Researcher: What is the starting design, and how does it sit on FlgJ, the flagellum-specific peptidoglycan hydrolase from Sphingobacterium? The binder is a nanobody, numbered sequentially along its chain.

Target: MNFKTLKNYVAVLILIVSSYATASAQSNQFYIDKYSPVAQEMMQEHGVPASVILAIAMHESAHGNSKIAKNLNNHFGIKGKNNSKVINSAYKGYKSVLDSYNDFISLVKRKKTTTPLFEENRGQNYKAWVGALAKAGYSRTKDWSAKVIKTIEMYDLDSFDKNPTTISRKLTASK

Starting binder: QVQLQESGGGLVQPGGSLRLSCAASGTFASLDAAGWYRQAPGKERELVASILENDYTLYAESVEGRFTISRDNVKNTLYLQMNSLKPEDTAMYYCRDYDTASWGQGTQVTVSS

Co-folded model of the target and the binder:
Amino acid sequence: MNFKTLKNYVAVLILIVSSYATASAQSNQFYIDKYSPVAQEMMQEHGVPASVILAIAMHESAHGNSKIAKNLNNHFGIKGKNNSKVINSAYKGYKSVLDSYNDFISLVKRKKTTTPLFEENRGQNYKAWVGALAKAGYSRTKDWSAKVIKTIEMYDLDSFDKNPTTISRKLTASK
Amino acid sequence: QVQLQESGGGLVQPGGSLRLSCAASGTFASLDAAGWYRQAPGKERELVASILENDYTLYAESVEGRFTISRDNVKNTLYLQMNSLKPEDTAMYYCRDYDTASWGQGTQVTVSS
Repeated sequence: MNFKTLKNYVAVLILIVSSYATASAQSNQFYIDKYSPVAQEMMQEHGVPASVILAIAMHESAHGNSKIAKNLNNHFGIKGKNNSKVINSAYKGYKSVLDSYNDFISLVKRKKTTTPLFEENRGQNYKAWVGALAKAGYSRTKDWSAKVIKTIEMYDLDSFDKNPTTISRKLTASK
Repeated sequence: QVQLQESGGGLVQPGGSLRLSCAASGTFASLDAAGWYRQAPGKERELVASILENDYTLYAESVEGRFTISRDNVKNTLYLQMNSLKPEDTAMYYCRDYDTASWGQGTQVTVSS
């Protein structure tokens, strides 16, 4: 490796590290701004708190920056079939990120531990919802629920549950 | 950095129409995911409409059926077609690019008889 090639490699590494740190901080707030209206619409339609939807998506997708998020449109870490030529993954592939949001809602509806929450805790009590998903085995990581709750608290995501904007969807992604 | 410039506001009678534009320029300028917001005097800024990837659109219920969000990816311009305007639509209207968290300076819409 000659000096010019090593110099270029070091310069690229420094730029990547600096850009990653800056992009990570901005990416968290960008993700919230972009997807909080979607999460609120889904809360109003289906009952899952917007805070829970956002925090799990942020955690499972590294704020939209993970390889499964970028290559599979998978923001929730749901396992399943994909046709990717880019990555070798057990994670489900989607035509759009919003399809992964809809699939997450369907997954939550299938869990026995969440059934009472859909009737009695629509759009509220995010700790109960996260706890119910943890009991259903959403993640094998032992501190998953604590990390998701910390994300809700760090970004004040429960504010989207308490003062929901009434929102309607006009168009859907094509099939 | 992305710079956003709104235009197309003005004074209009109830029942009238306006078309707002938001031109994006600068490094990484795109409006792949963007929205319109408004703020009336003494009120908090509220979402009016969003457009995301795959043309997924969301509207505040108060404007549904009257307003249409769209974009032109060639011109990097976001639009808000506002029909059947009401006095309650009077506000400063802001464009936001979600990928850069940028805001425009706003364009005033006044609906008055």

Modeller: The structures are all computed, so every effect on binding is a prediction, not a measurement. The binder's CDR3 meets the target's helical F30, D33 and K34. CDR2 covers the target's K34, P37, V38, E41 and L98, and makes backbone hydrogen bonds with S168 and K170 in the target's C-terminal tail. The binder's framework L47 rests against the target's P37.

Researcher: The first trial is L52V. In CDR2, the leucine lies against the target's K34 and L98. What happens?

Modeller: It comes out behind in the prediction, with no reliable placement of the binder. Valine is shorter and may not reach those side chains.

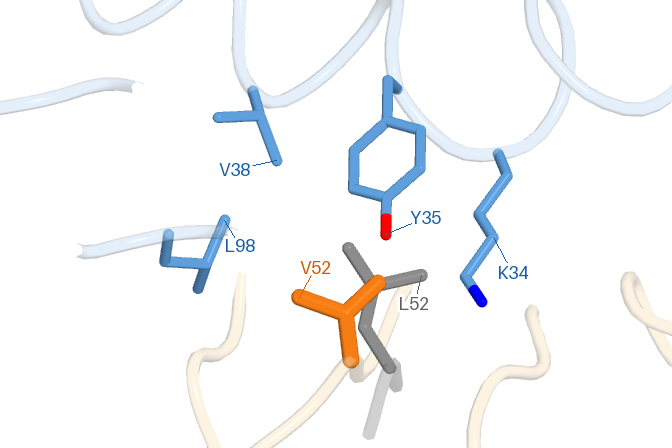
Binder change L52V near target K34, Y35, V38 and L98, with the old side chain gray, the new one orange and target residues blue. In every panel, a dashed line is a polar contact in that particular model; the description keeps to bonds found in a majority of the models.

Researcher: What about E53V? This CDR2 glutamate has a salt bridge to the target's K34 and a hydrogen bond to its Y35.

Modeller: A large predicted loss, and the pose becomes uncertain. Valine's side chain can make neither bond, which may contribute. The starting design remains the baseline.

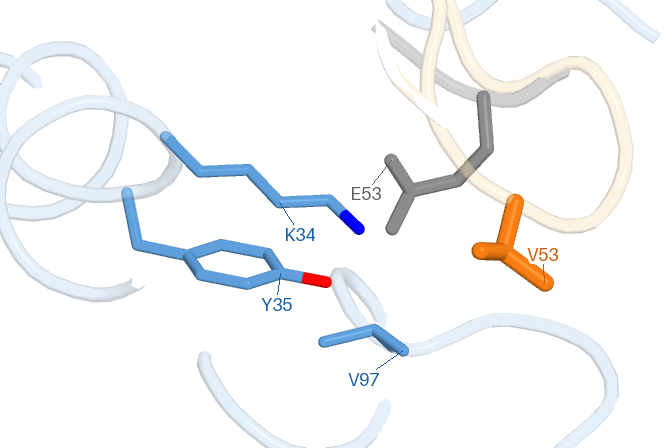
E53V beside target K34, Y35 and V97.

Researcher: And N54Y, also in CDR2? The asparagine only grazes the target's loop residues K95 and S96.

Modeller: That is predicted to be neutral, so it is not kept. Tyrosine hydrogen-bonds to the backbone of the target's K95 and leans on S96, but the binder's E53 loses its salt bridge. These effects may cancel.

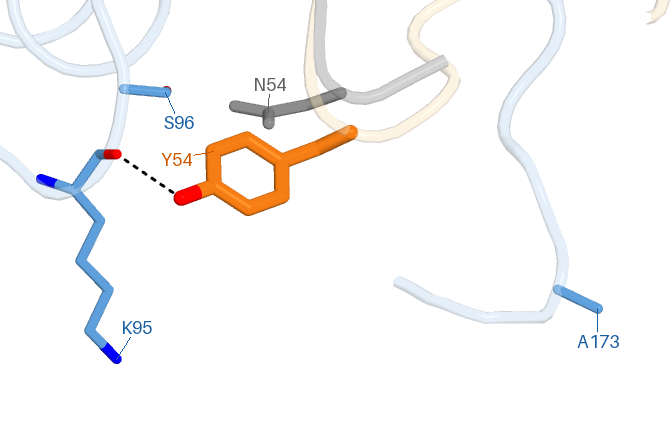
N54Y with target K95, S96 and A173.

Researcher: In CDR3, R96 lies against the target's D33 and forms a salt bridge with it. How does R96K fare?

Modeller: It comes out about level in the prediction. Lysine preserves both interactions, suggesting that either long, positive side chain serves. Arginine stays.

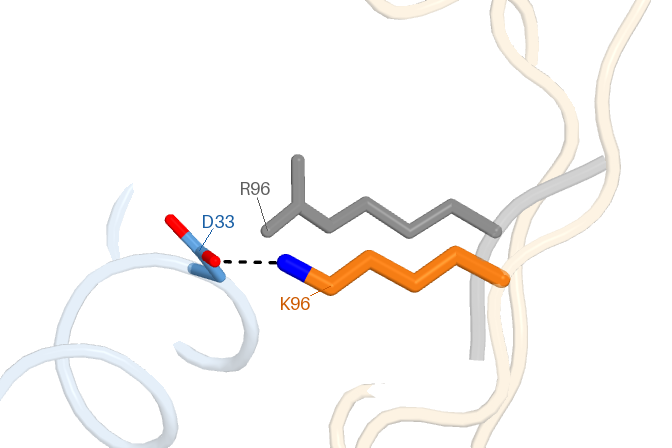
R96K and target D33.

Researcher: T100P replaces a CDR3 threonine that just brushes the target's F30. What does that do?

Modeller: The modelled interaction gets weaker, and no dependable pose emerges. So faint a contact hardly explains it. Proline restricts the backbone and lacks an amide hydrogen, so it may distort the loop.

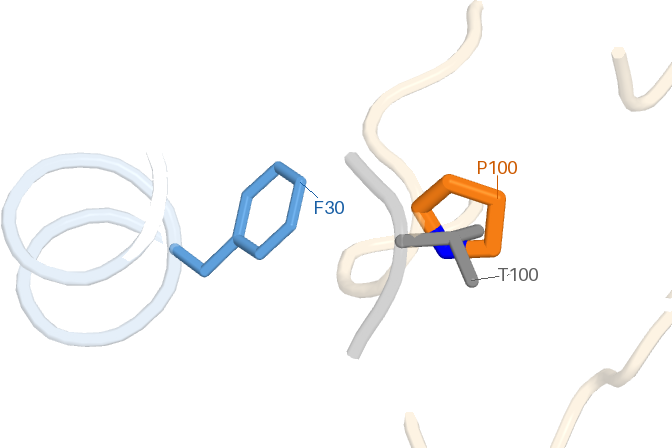
T100P next to target F30.

Researcher: The binder's Y98, in CDR3, rests against the target's D33 and K34. What about Y98Q?

Modeller: It is far inferior by the score, with the binder's position unresolved. Glutamine can still form hydrogen bonds, but probably cannot replace the ring's broad face against the helix.

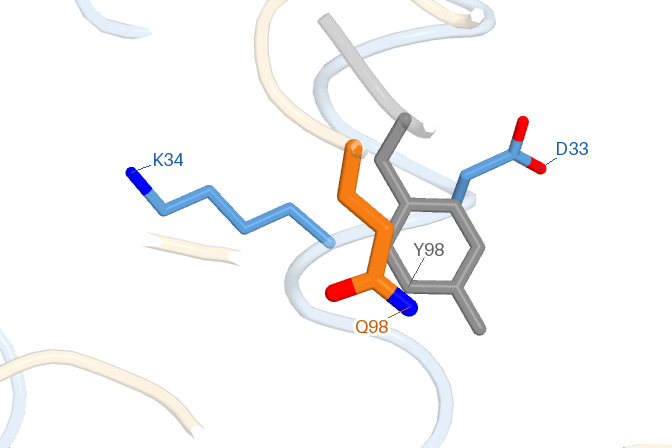
Y98Q with target D33 and K34.

Researcher: Now Y59W. This CDR2 tyrosine pairs its backbone with the target's S168 and contacts K170.

Modeller: A predicted gain, and it becomes the baseline. Tryptophan pairs its backbone with the target's T172 and lies along T172, A173 and S174, while the binder's Y56 loses its hydrogen bond to the target's R169. Since both residues offer the same backbone groups, the larger ring probably favors a different alignment of the tail.

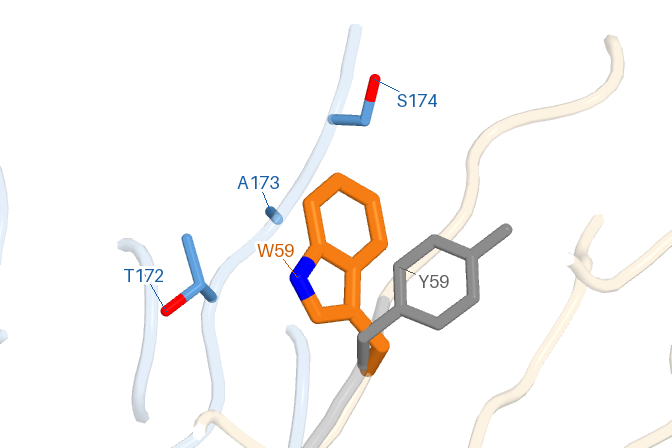
Y59W with target T172, A173 and S174, the old binder overlaid on the new pose.

Researcher: In that baseline, the binder's L52 contacts just the target's K34. How does L52Y compare?

Modeller: The modelled interaction gets stronger, so it is carried forward with W59. Tyrosine contacts the target's K34, V38 and L98 and hydrogen-bonds to the K34 backbone. Taken with the valine result, this suggests the position rewards reach, with the ring filling a largely nonpolar space and the hydroxyl finding a polar partner.

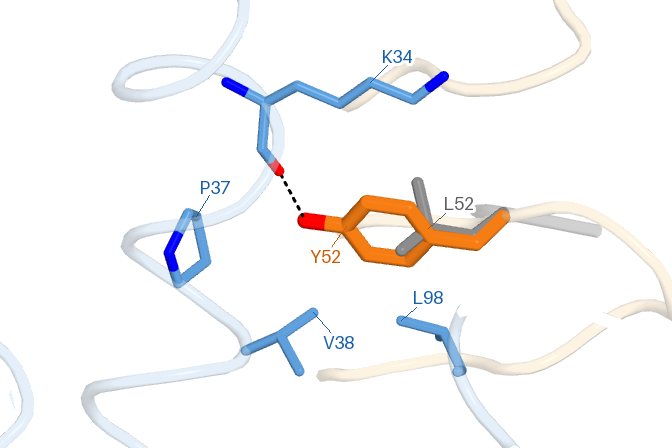
L52Y among target K34, P37, V38 and L98.

Researcher: What about N54R? The asparagine still has only glancing contact with the target's K95 and S96.

Modeller: It is predicted to be beneficial and joins the baseline. Arginine lies against the target's K95, although both are positive, and the binder's Y98 regains contact with the target's D33. The added packing may outweigh the repulsion, but that is uncertain.

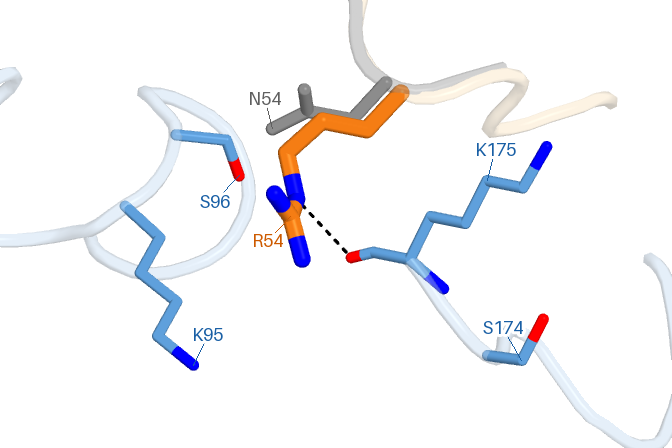
N54R near target K95, S96, S174 and K175.

Researcher: R54E reverses the charge of that arginine beside the target's K95. What is the result?

Modeller: There is little predicted difference, and arginine stays. Glutamate only skims the target's S96 and K175, with no salt bridge to K95. Losing packing may offset losing repulsion. Opposite charges fare alike, so charge alone does not explain this position.

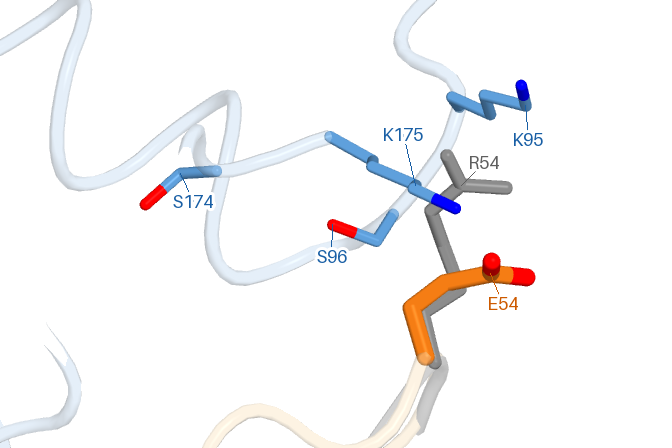
R54E near target K95, S96, S174 and K175.

Researcher: In CDR2, L58 touches the target's P37, V38, E41, I167 and R169. How does L58G do?

Modeller: It falls far behind in the prediction, without a trustworthy pose. Glycine removes a hydrophobic side chain lodged between helix and tail, probably leaving a gap, and may also loosen the binder's backbone.

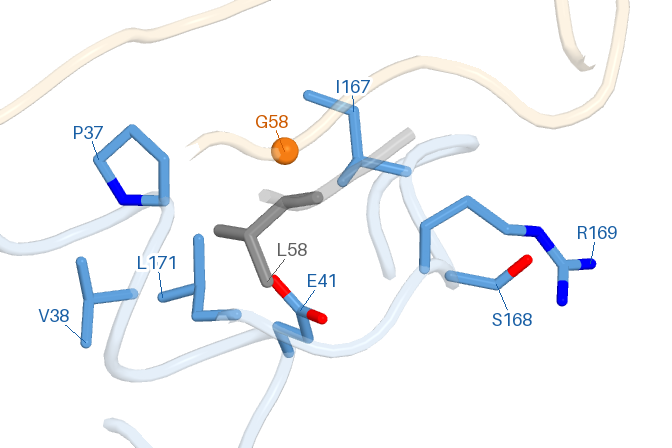
L58G with target P37, V38, E41, I167, S168, R169 and L171.

Researcher: Y98H puts a different ring where the binder's tyrosine meets the target's D33 and K34. How does it compare?

Modeller: It is inferior by the score. Histidine keeps the K34 contact but not the one with D33. The binder's D99 gains packing against the target's K34, while R54 comes away from the target's K95. The smaller ring seems to cover too little of the helix.

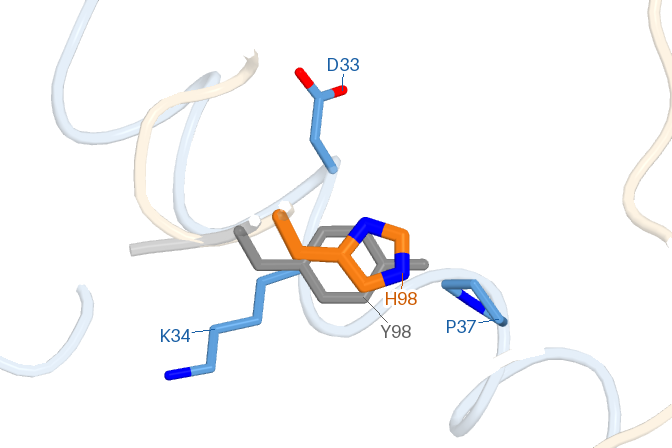
Y98H beside target D33, K34 and P37.

Researcher: In the current baseline, the binder's E53 is only lightly in touch with the target's Y35, S96 and V97. What about E53Y?

Modeller: That is predicted to be strongly deleterious, and the binder has no convincing placement. Those light contacts don't explain it. Valine also fared badly here, so the glutamate's charge or its effect on loop shape may matter even without a direct salt bridge.

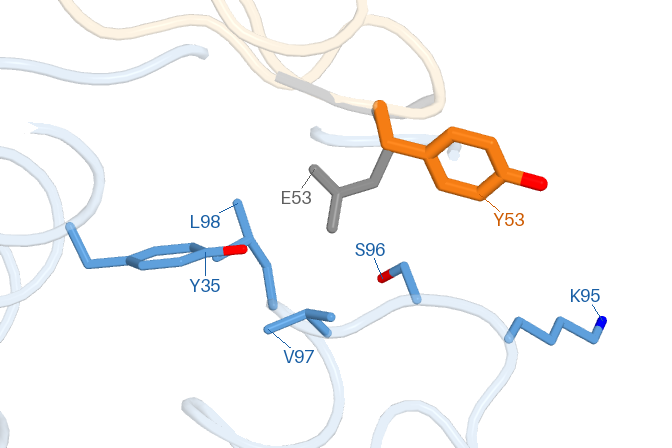
E53Y with target Y35, K95, S96, V97 and L98, the variant overlaid on the earlier design's pose.

Researcher: And Y98E, again replacing the binder's ring against the target's D33 and K34?

Modeller: The modelled interaction gets much weaker, and the pose is in doubt. Glutamate could attract K34 but also repel D33. Uncharged glutamine suffered heavily too, and histidine less, so losing the ring is the likelier shared cause.

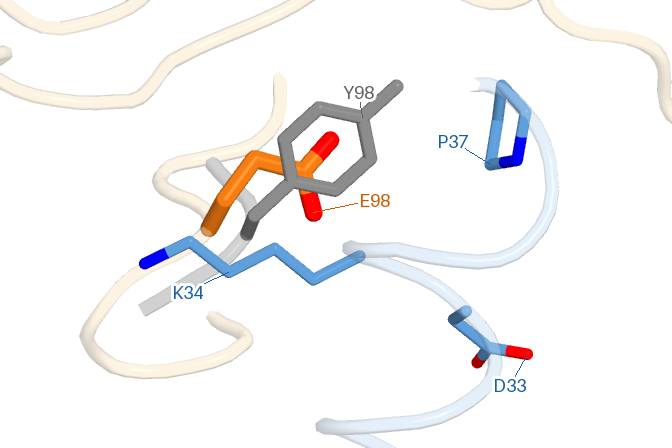
Y98E beside target D33, K34 and P37.

Researcher: Y56, in CDR2, contacts the target's L98 and A173 and here again hydrogen-bonds to R169. What does Y56M do?

Modeller: It is a predicted loss. Methionine retains only the contact with the target's L98. Elsewhere, the binder's L47 reaches the target's L171 and E53 hydrogen-bonds to the target's L98 backbone, but R54 loses contact with K95. Tyrosine's ring and hydroxyl probably link helix and tail better.

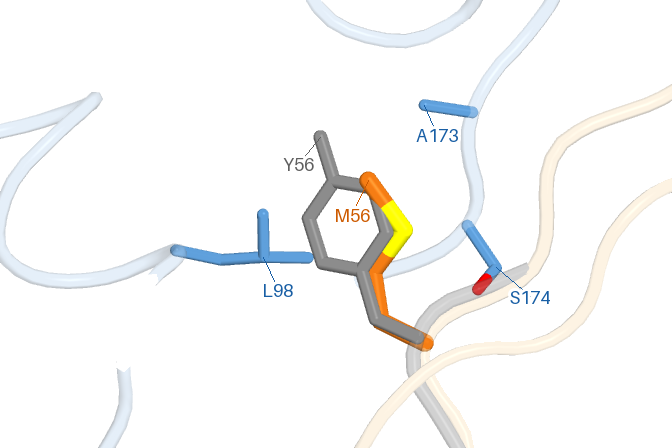
Y56M with target L98, A173 and S174, the old binder overlaid on the new pose.

Researcher: What about D55N? This CDR2 aspartate makes only marginal contact with the target's K170.

Modeller: It comes out ahead in the prediction and becomes the baseline. Asparagine merely grazes the target's S174, so its own contacts don't account for the gain. Removing a negative charge near the binder's E53 may help the loop settle.

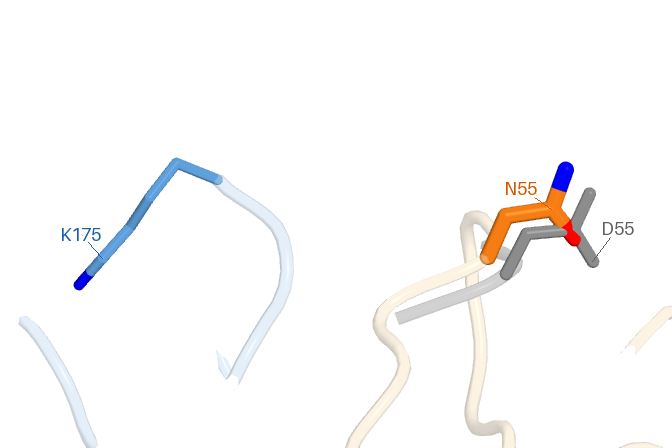
D55N near target K175.

Researcher: Which design is best overall?

Modeller: The one combining L52Y, N54R, D55N and Y59W. It is far superior to the start by the score, and its interface is predicted with confidence.

Final binder: QVQLQESGGGLVQPGGSLRLSCAASGTFASLDAAGWYRQAPGKERELVASIYERNYTLWAESVEGRFTISRDNVKNTLYLQMNSLKPEDTAMYYCRDYDTASWGQGTQVTVSS

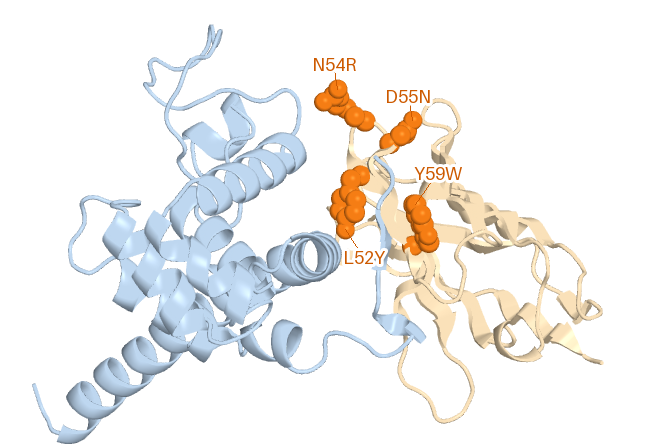
The whole final complex, with the target pale blue, the binder pale orange and side chains that differ from the start as orange spheres.

Researcher: So what does this target want from a binder?

Modeller: The predictions favor broad coverage of its helical surface. That means tyrosine at binder position 52, reaching the target's K34, V38 and L98; tyrosine at 98, across D33 and K34; and leucine at 58, against P37, V38 and E41. Beside these, arginine or lysine at binder position 96 pairs with the target's D33. The binder's D99 pairs with K34, though no trial tests it.

Along the tail, they favor tyrosine at binder position 56 and tryptophan at 59. In the final model, the binder's T57, W59 and E61 make backbone bonds with the target's S174, T172 and K170, respectively, although the tail's alignment varies between models.

For less clear reasons, they favor glutamate at binder position 53 and asparagine at 55. Position 54 is more tolerant: arginine ends up in a salt bridge with the target's D99, yet glutamate did about as well before D55N. The changes to avoid, by these predictions, are shrinking binder residues 52, 58 or 98, removing the ring at 56, putting valine or tyrosine at 53, and placing proline at 100.